Engineer: The target is a bacterial DUF6794 domain-containing protein.

Target sequence: MGTDKPQNIEEAVSIVIDAMLSDQKEHLRQIREEDLINEHFGFSLWVRNLLGHWVPPTPEGEGYNPAHPDDISGEITEMIWRRLQNED

Starting antibody Fv, with VH and VL each numbered sequentially: VH: EVQLVQSGAEVKKPGDSLKISCKGSGYDFTESLIGWVRQKPGKGLEWMGIIIPFDSDTRYSPSSLGQVSISVDKSISTAYLQWSSLKASDTAMYYCARRNFGQPTSPEEKYRIYWGQGTLVTVSS VL: QSVLTQPPSVSAAPGQKVTISCSGSNSNIGTAYVSWYQQLPETAPKLLIYENNKRPSGIPDRFSGSKSGTSATLGITGLQTGDEADYYCGTLDKKSRFSVFGTGTKVTVL

Computed backbone of the complex, before any changes:
């Protein structure tokens, strides 16, 4: 994904939403917020693979990137879940 | 209809190499998380490691790291567990296990682990 | 590495009740779903309970699960000789990003 890779997490969320099937969206929408952690080896793993282990760019002024792809995909999952709740 | 079929039982000597296999069918191999579980005689279940066939991302338990190799061949939907030099303490039943991470399923199937039938490895002098 | 602690064994007469505890931490049982597996002699493990307290189709209601804080419990009522097996809890550990099993409990019917 050379020129297509996201520059920030909001772009990453948009890429994932655009790739989701309607059945995936409906399934995710039905999960309670407190249960989203259980997607670690489910939907969140799918997200990580879709984005090629993407993490946000290294923060300005830091010599290393502290982000872990599994944590980022979990955050993206929560953000998508929240968007799907608001599509009423 | 998800099936995991493992290679047959092995009788080996210390120092031998060994590669055992787990062939999957009835599911999308690239949307799977495949793991290997060891059960030594009279003991409990222990995760040895997992592999995500999509990108071959492999993670080992501390006790298995450096002791065994996990790999996949996506073209034949098969996962492997491999030793370069077996020890008597490797005598155990080895299960492959699979879960899906991609597709919506029924609630009971969502977090379900499917198991192979097991491969008994006996290492004795 | 994280481990879920279970009693090594429990036993009771036919028809009685046994409970099996599974003790973990905030990084596993305290945050993630608990599953329970039954392993009959010489067989692969079988899913018994998922999502802390739900039964798959075909599992009788004399098997029950619960979770409180960082501990989970499997209950078996109306104990039958066919229930002699090893029982394992399992869950995700968020800190290690790895799944873990409990130490296992052998159920003996007296």
């Amino acid at each position: 994904m050379g020129t297509d890779k996201p520059q920030n997490i909001e772009e990453a969320v948009s890429i994932v939403i655009d790739a989701m099937l309607s059945d995936q969206k409906e399934h995710l929408r039905q999960i309670r917020e407190e249960d989203l952690i259980n997607e670690h080896f489910g939907f969140s793993l799918w997200v990580r693979n879709l984005l090629g282990h993407w993490v946000p760019p290294t923060p300005e002024g830091e010599g290393y990137n502290p982000a872990h792809p599994d944590d980022i995909s979990g955050e993206i999952t929560e953000m998508i879940w929240r968007r799907l709740q608001n599509e009423d | 209809e998800v099936q995991l079929v493992q290679s047959g039982a092995e009788v080996k000597k210390p120092g031998d190499s060994l590669k055992i296999s787990c062939k999957g069918s009835g599911y999308d191999f690239t949307e799977s998380l495949i793991g290997w579980v060891r059960q030594k005689p009279g003991k409990g279940l222990e995760w040895m490691g997992i592999i995500i066939p999509f990108d071959s991302d492999t993670r080992y338990s501390p006790s298995s790291l450096g002791q065994v190799s996990i790999s996949v061949d996506k073209s034949i939907s098969t996962a492997y567990l491999q030793w370069s030099s077996l020890k008597a303490s490797d005598t155990a039943m080895y299960y492959c296990a699979r879960r899906n991470f991609g597709q919506p399923t029924s609630p009971e199937e969502k977090y379900r682990i499917y198991w192979g039938q097991g491969t008994l490895v006996t290492v004795s002098s | 590495q994280s481990v879920l602690t279970q009693p090594p064994s429990v036993s009771a007469a036919p028809g009685q009740k046994v409970t099996i505890s599974c003790s973990g931490s905030n990084s596993n049982i305290g945050t993630a779903y608990v599953s329970w597996y039954q392993q009959l002699p010489e067989t692969a493990p079988k899913l018994l309970i998922y999502e802390n307290n739900k039964r798959p189709s075909g599992i009788p209601d004399r098997f029950s699960g619960s979770k409180s804080g960082t501990s989970a419990t499997l209950g078996i009522t109306g104990l039958q000789t066919g229930d002699e097996a090893d029982y394992y809890c399992g869950t995700l550990d968020k800190k290690s990003r790895f799944s873990v099993f409990g130490t296992g409990t052998k159920v003996t019917v007296l």

Analyst: All structures and effects on binding here are a prediction model's presumably reasonable guesses, not measurements.

Engineer: VH Asp57, in CDR-H2, forms a salt bridge with target Arg48 and rests against His53. Would p.Asp57Leu bind more weakly or more strongly than the starting design?

Analyst: More weakly, most likely. The variant has no reliable modelled placement, but leucine cannot pair with arginine's charge, which may be the cost.

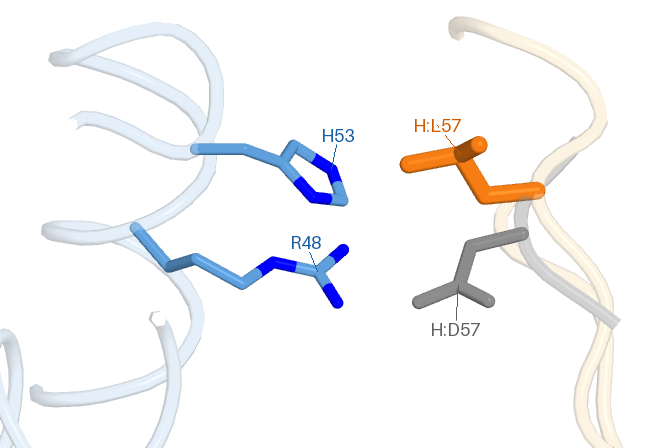
VH p.Asp57Leu laid onto the earlier pose near target Arg48 and His53, with the old side chain gray, the new one orange and target residues blue. Dashes in these pictures mark polar contacts in a single prediction; some don't hold up in repeat predictions, and the text doesn't count them.

Engineer: VH Tyr111, in CDR-H3, touches target Asn38 and hydrogen-bonds to Glu39. Does p.Tyr111Arg bind more tightly or more loosely?

Analyst: Neither; it is predicted to bind about as well. Arginine hydrogen-bonds to the backbone of target Asn38, apparently trading one polar contact for another. The working design keeps tyrosine.

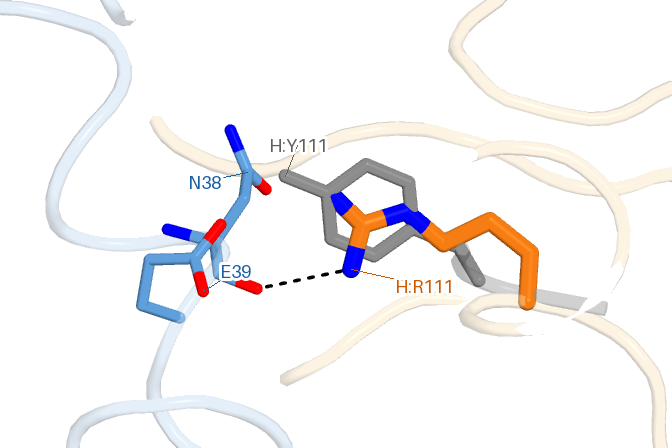
VH p.Tyr111Arg beside target Asn38 and Glu39.

Engineer: VH Leu33, in CDR-H1, lies against target Phe41. Does p.Leu33Pro make a weaker binder?

Analyst: Yes, a weaker one is predicted, with no dependable binding geometry. Proline has less reach and restricts the backbone, so it may spoil the hydrophobic seat for that ring.

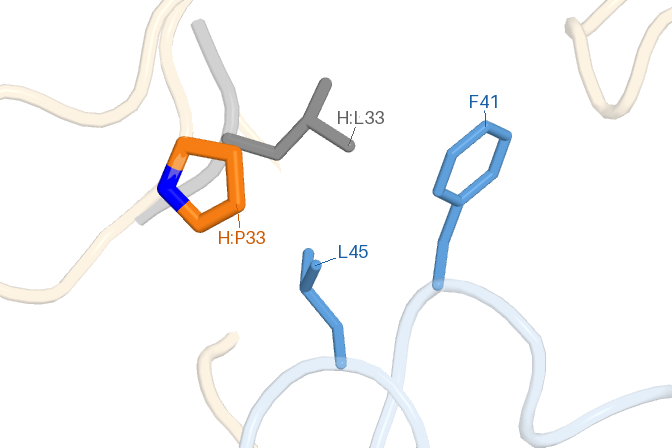
VH p.Leu33Pro laid onto the earlier pose, with target Phe41 and Leu45.

Engineer: VH Arg59, in CDR-H2, pairs with target Asp70 but sits near the like-charged Arg48. What is the expected outcome of p.Arg59Trp?

Analyst: Likely comparable to the working design. Tryptophan finds no lasting contact, while VL Arg97 swaps its packing against target His40 for a backbone hydrogen bond. Removing a repulsion may offset losing a salt bridge. Arginine stays.

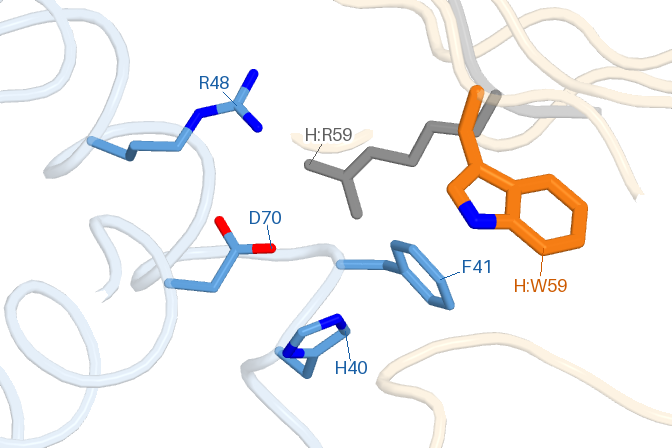
VH p.Arg59Trp with target His40, Phe41, Arg48 and Asp70.

Engineer: VH Phe101, in CDR-H3, covers target Gly42, Leu45, Trp46 and Asn49. Would p.Phe101Ser tighten or loosen the grip?

Analyst: Neither, in the prediction. Serine touches only target Leu45, which suggests that the ring's broader coverage brings little net benefit. The change is not kept.

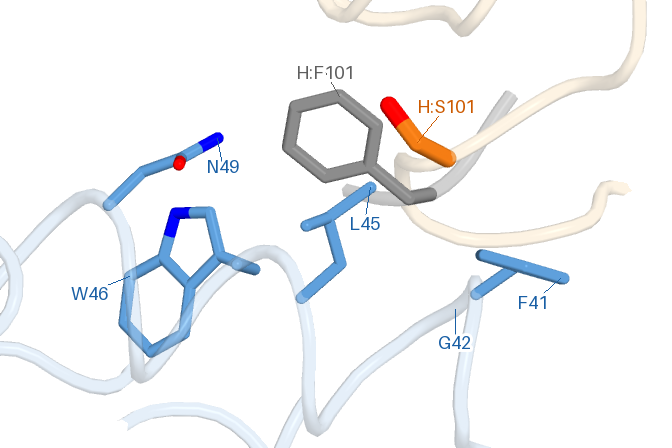
VH p.Phe101Ser with target Gly42, Leu45, Trp46 and Asn49.

Engineer: Would replacing that same ring through VH p.Phe101Leu give weaker or stronger binding?

Analyst: Weaker, by the prediction, and the variant cannot be placed with confidence. Since serine is tolerated, losing the ring is an unlikely cause. Leucine's forked end may fit poorly here.

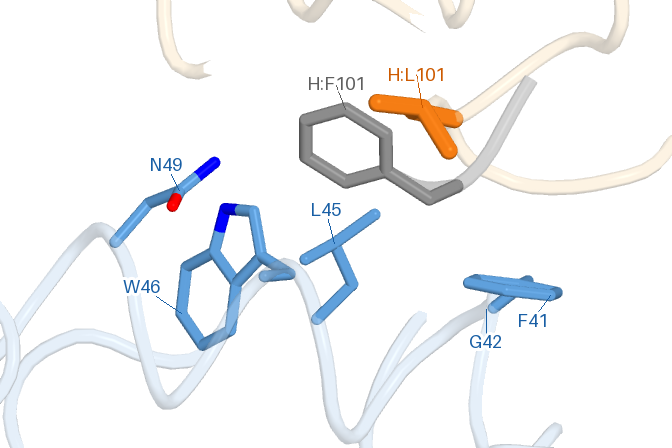
VH p.Phe101Leu laid onto the earlier pose, with target Gly42, Leu45, Trp46 and Asn49.

Engineer: VH Gln103, in CDR-H3, has no consistent contact with the target. Does p.Gln103Phe bind more tightly or more loosely?

Analyst: More tightly, as modelled. Phenylalanine nestles among target Gln24, His27, Leu28 and Phe43, with a backbone hydrogen bond to Gln24. Burying a ring against these helices probably outweighs the losses elsewhere: the hydrogen bond from VH Lys110 to target His27, and the packing of VL Leu92 and Arg97 against target Phe41 and His40, respectively. This becomes the working design.

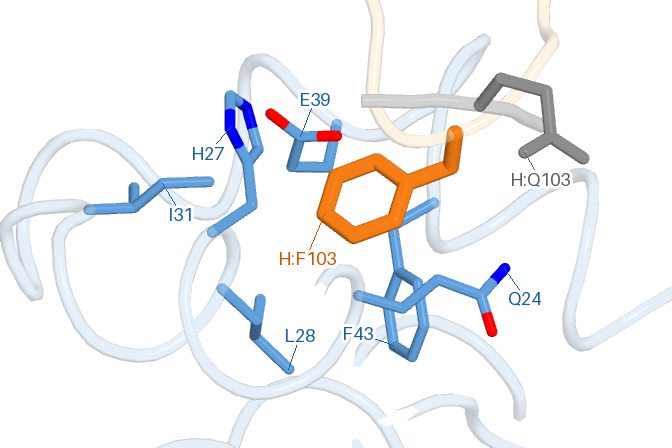
VH p.Gln103Phe among target Gln24, His27, Leu28 and Phe43.

Engineer: VL Tyr33, in CDR-L1, lies against target Asp35 and Asn38, with a hydrogen bond to the first and a backbone hydrogen bond to the second. Does p.Tyr33Gln weaken binding?

Analyst: Yes, weaker binding is expected, and no trustworthy pose emerges. Glutamine can form hydrogen bonds too, so the site may need the ring's flat surface and reach.

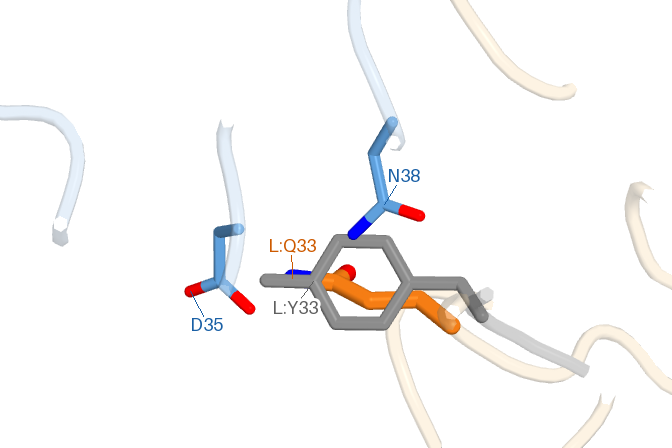
VL p.Tyr33Gln beside target Asp35 and Asn38.

Engineer: VL Thr31, in the same loop, only grazes target Glu34 and Ile37. Give the expected outcome of p.Thr31Phe.

Analyst: Likely severely impaired relative to the working design. Without a reliable pose, contacts cannot explain it. A bulky ring may crowd the interface edge or distort the loop.

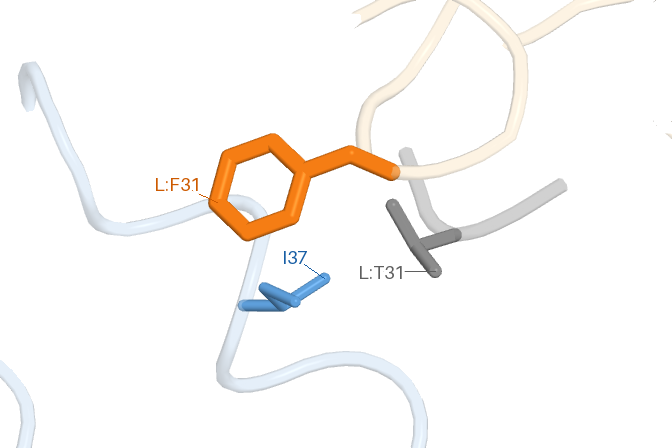
VL p.Thr31Phe near target Ile37.

Engineer: In the working design, VH Asp57 now touches only target His53. Would p.Asp57Glu tighten or loosen the grip?

Analyst: Loosen it, the model suggests. Glutamate still meets His53, but target Gln24 loses its backbone hydrogen bond with VH Phe103 and its packing with VH Pro104. The longer side chain may nudge the whole binder. With leucine also unfavorable, aspartate's compact shape seems to matter, beyond its charge.

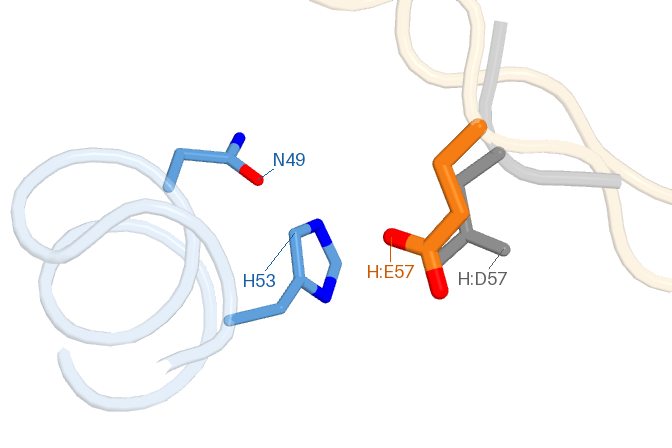
VH p.Asp57Glu with target Asn49 and His53.

Engineer: VH Phe103 sits among target Gln24, His27, Leu28 and Phe43. Would p.Phe103Trp bind more weakly or more strongly?

Analyst: Probably neither; the predictions are roughly equal. Tryptophan gains target Gly42 and a hydrogen bond to Glu39, but gives up Leu28 and the backbone bond to Gln24. The site seems to accept either aromatic ring. Phenylalanine stays.

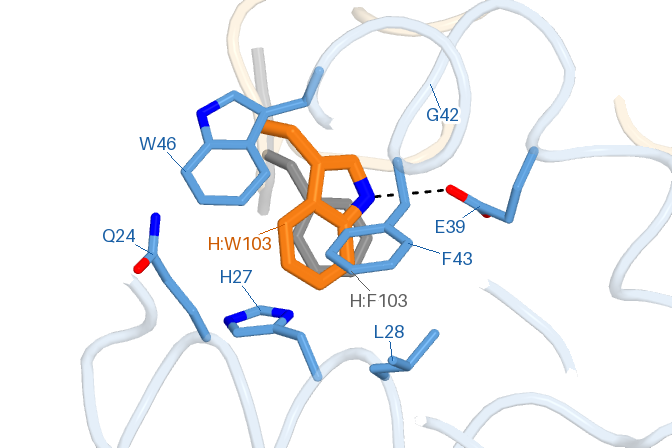
VH p.Phe103Trp among target Gln24, His27, Leu28, Glu39, Gly42 and Phe43.

Engineer: VH Thr105, in CDR-H3, just brushes target His27. Does p.Thr105Val bind more tightly or more loosely?

Analyst: More tightly, according to the prediction. Valine itself still hardly meets the target, but VH Phe103 now also reaches target Ile31 and Glu39, and VL Leu92 regains target Phe41. Replacing a hydroxyl with a methyl may help indirectly, by settling the loop. The change joins the working design.

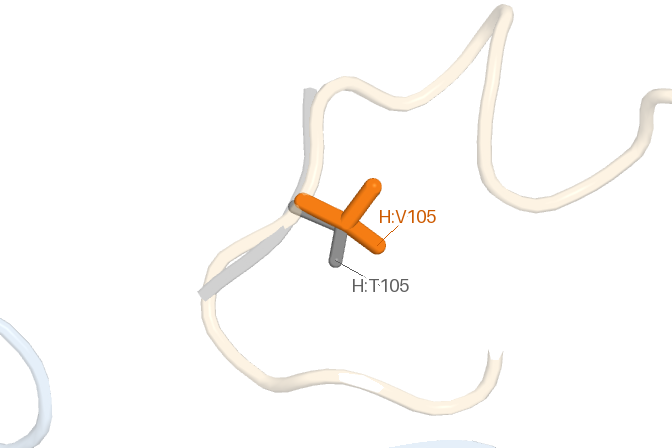
VH p.Thr105Val, with no target residue close enough to draw.

Engineer: VH Ile52, in CDR-H2, leans on target Leu45. Does p.Ile52Pro make a weaker binder?

Analyst: Yes, it is computed to be weaker. Proline touches target His53 instead, VH Asp57 loses that histidine, and VH Leu33 picks up target Leu45. Proline probably reshapes the loop and shifts the fit.

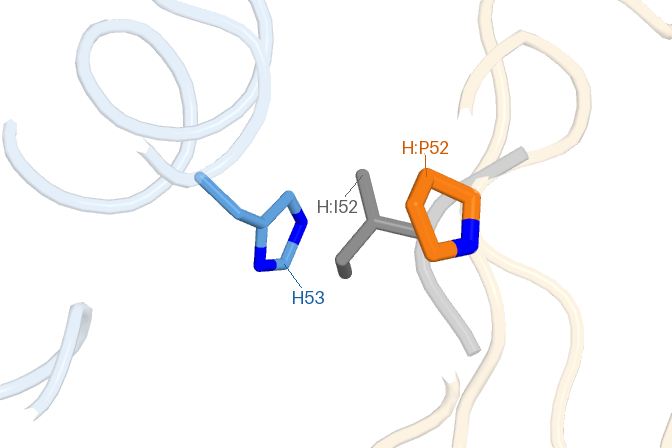
VH p.Ile52Pro near target His53, with the old binder laid onto the new pose.

Engineer: VH Phe101 now contacts only target Leu45. What is expected of p.Phe101Thr?

Analyst: Likely improved relative to the working design, so it is carried forward. Threonine also touches just Leu45, so contacts do not explain the gain. A small side chain branched near the backbone may suit this loop better than serine or the longer leucine, although those were compared in an earlier design.

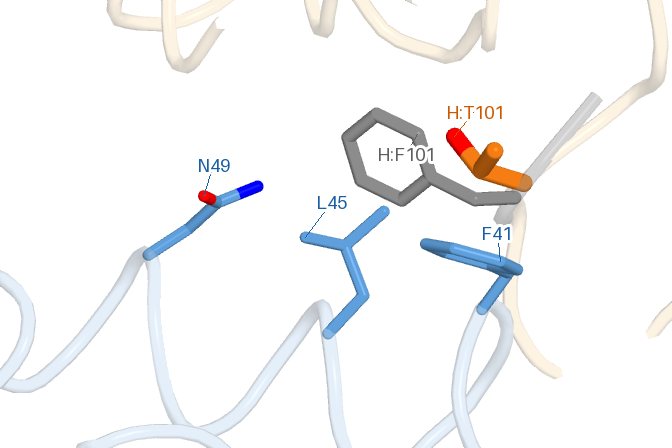
VH p.Phe101Thr with target Phe41, Leu45 and Asn49.

Engineer: VL Arg97, in CDR-L3, forms a salt bridge with target Asp71, hydrogen-bonds to His68 and lies against His68 and Asp70. Would p.Arg97Gln tighten or loosen the grip?

Analyst: Loosen it greatly, in the prediction. Glutamine touches target His40 and hydrogen-bonds to Asp71, while VH Phe103 loses target Ile31. VH Asp55 and Asp57 regain salt bridges to target Arg48, without making up the loss. The acidic patch probably favors a long, positive side chain, and arginine stays.

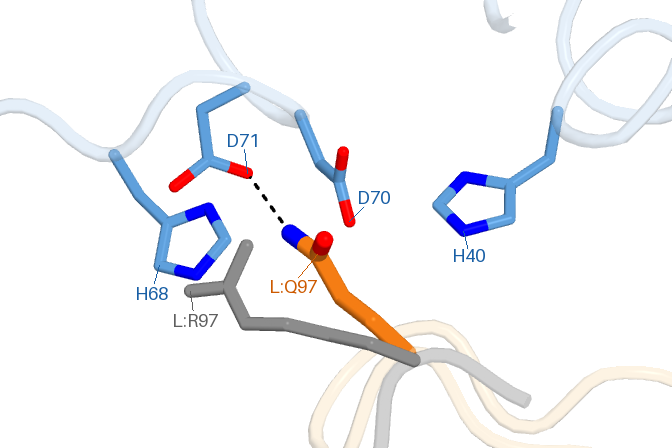
VL p.Arg97Gln with target His40, His68, Asp70 and Asp71.

Engineer: Which design is best overall?

Analyst: The one combining VH p.Gln103Phe, p.Thr105Val and p.Phe101Thr. It is predicted to bind far better than the starting design, with moderate confidence in the modelled interface.

Final sequence: VH: EVQLVQSGAEVKKPGDSLKISCKGSGYDFTESLIGWVRQKPGKGLEWMGIIIPFDSDTRYSPSSLGQVSISVDKSISTAYLQWSSLKASDTAMYYCARRNTGFPVSPEEKYRIYWGQGTLVTVSS VL: QSVLTQPPSVSAAPGQKVTISCSGSNSNIGTAYVSWYQQLPETAPKLLIYENNKRPSGIPDRFSGSKSGTSATLGITGLQTGDEADYYCGTLDKKSRFSVFGTGTKVTVL

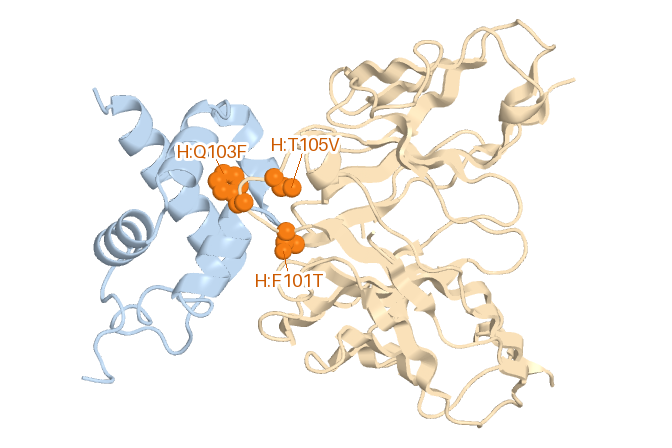
The final complex, with the target pale blue, the binder pale orange and side chains that differ from the start as orange spheres.

Engineer: What does this target want from a binder?

Analyst: In CDR-H3, the predictions favor an aromatic ring at VH 103, set against target Gln24, His27, Leu28 and Phe43. They favor compact, branched neighbors, threonine at VH 101 and valine at VH 105, perhaps because these shape the loop.

They also favor keeping the positive VL Arg97 by target Asp70 and Asp71, and the ring of VL Tyr33 by target Asp35 and Asn38. Hydrophobic VH Leu33 and Ile52 cover target Phe41 and Leu45, and the short VH Asp57 meets target His53. VH 59 and 111 each tolerate the one alternative tried.

The predictions argue against proline at VH 33 or 52, leucine at VH 101, longer side chains at VH 57 and glutamine at VL 33. Above all, they argue against a bulky ring at VL 31 or removing the charge at VL 97.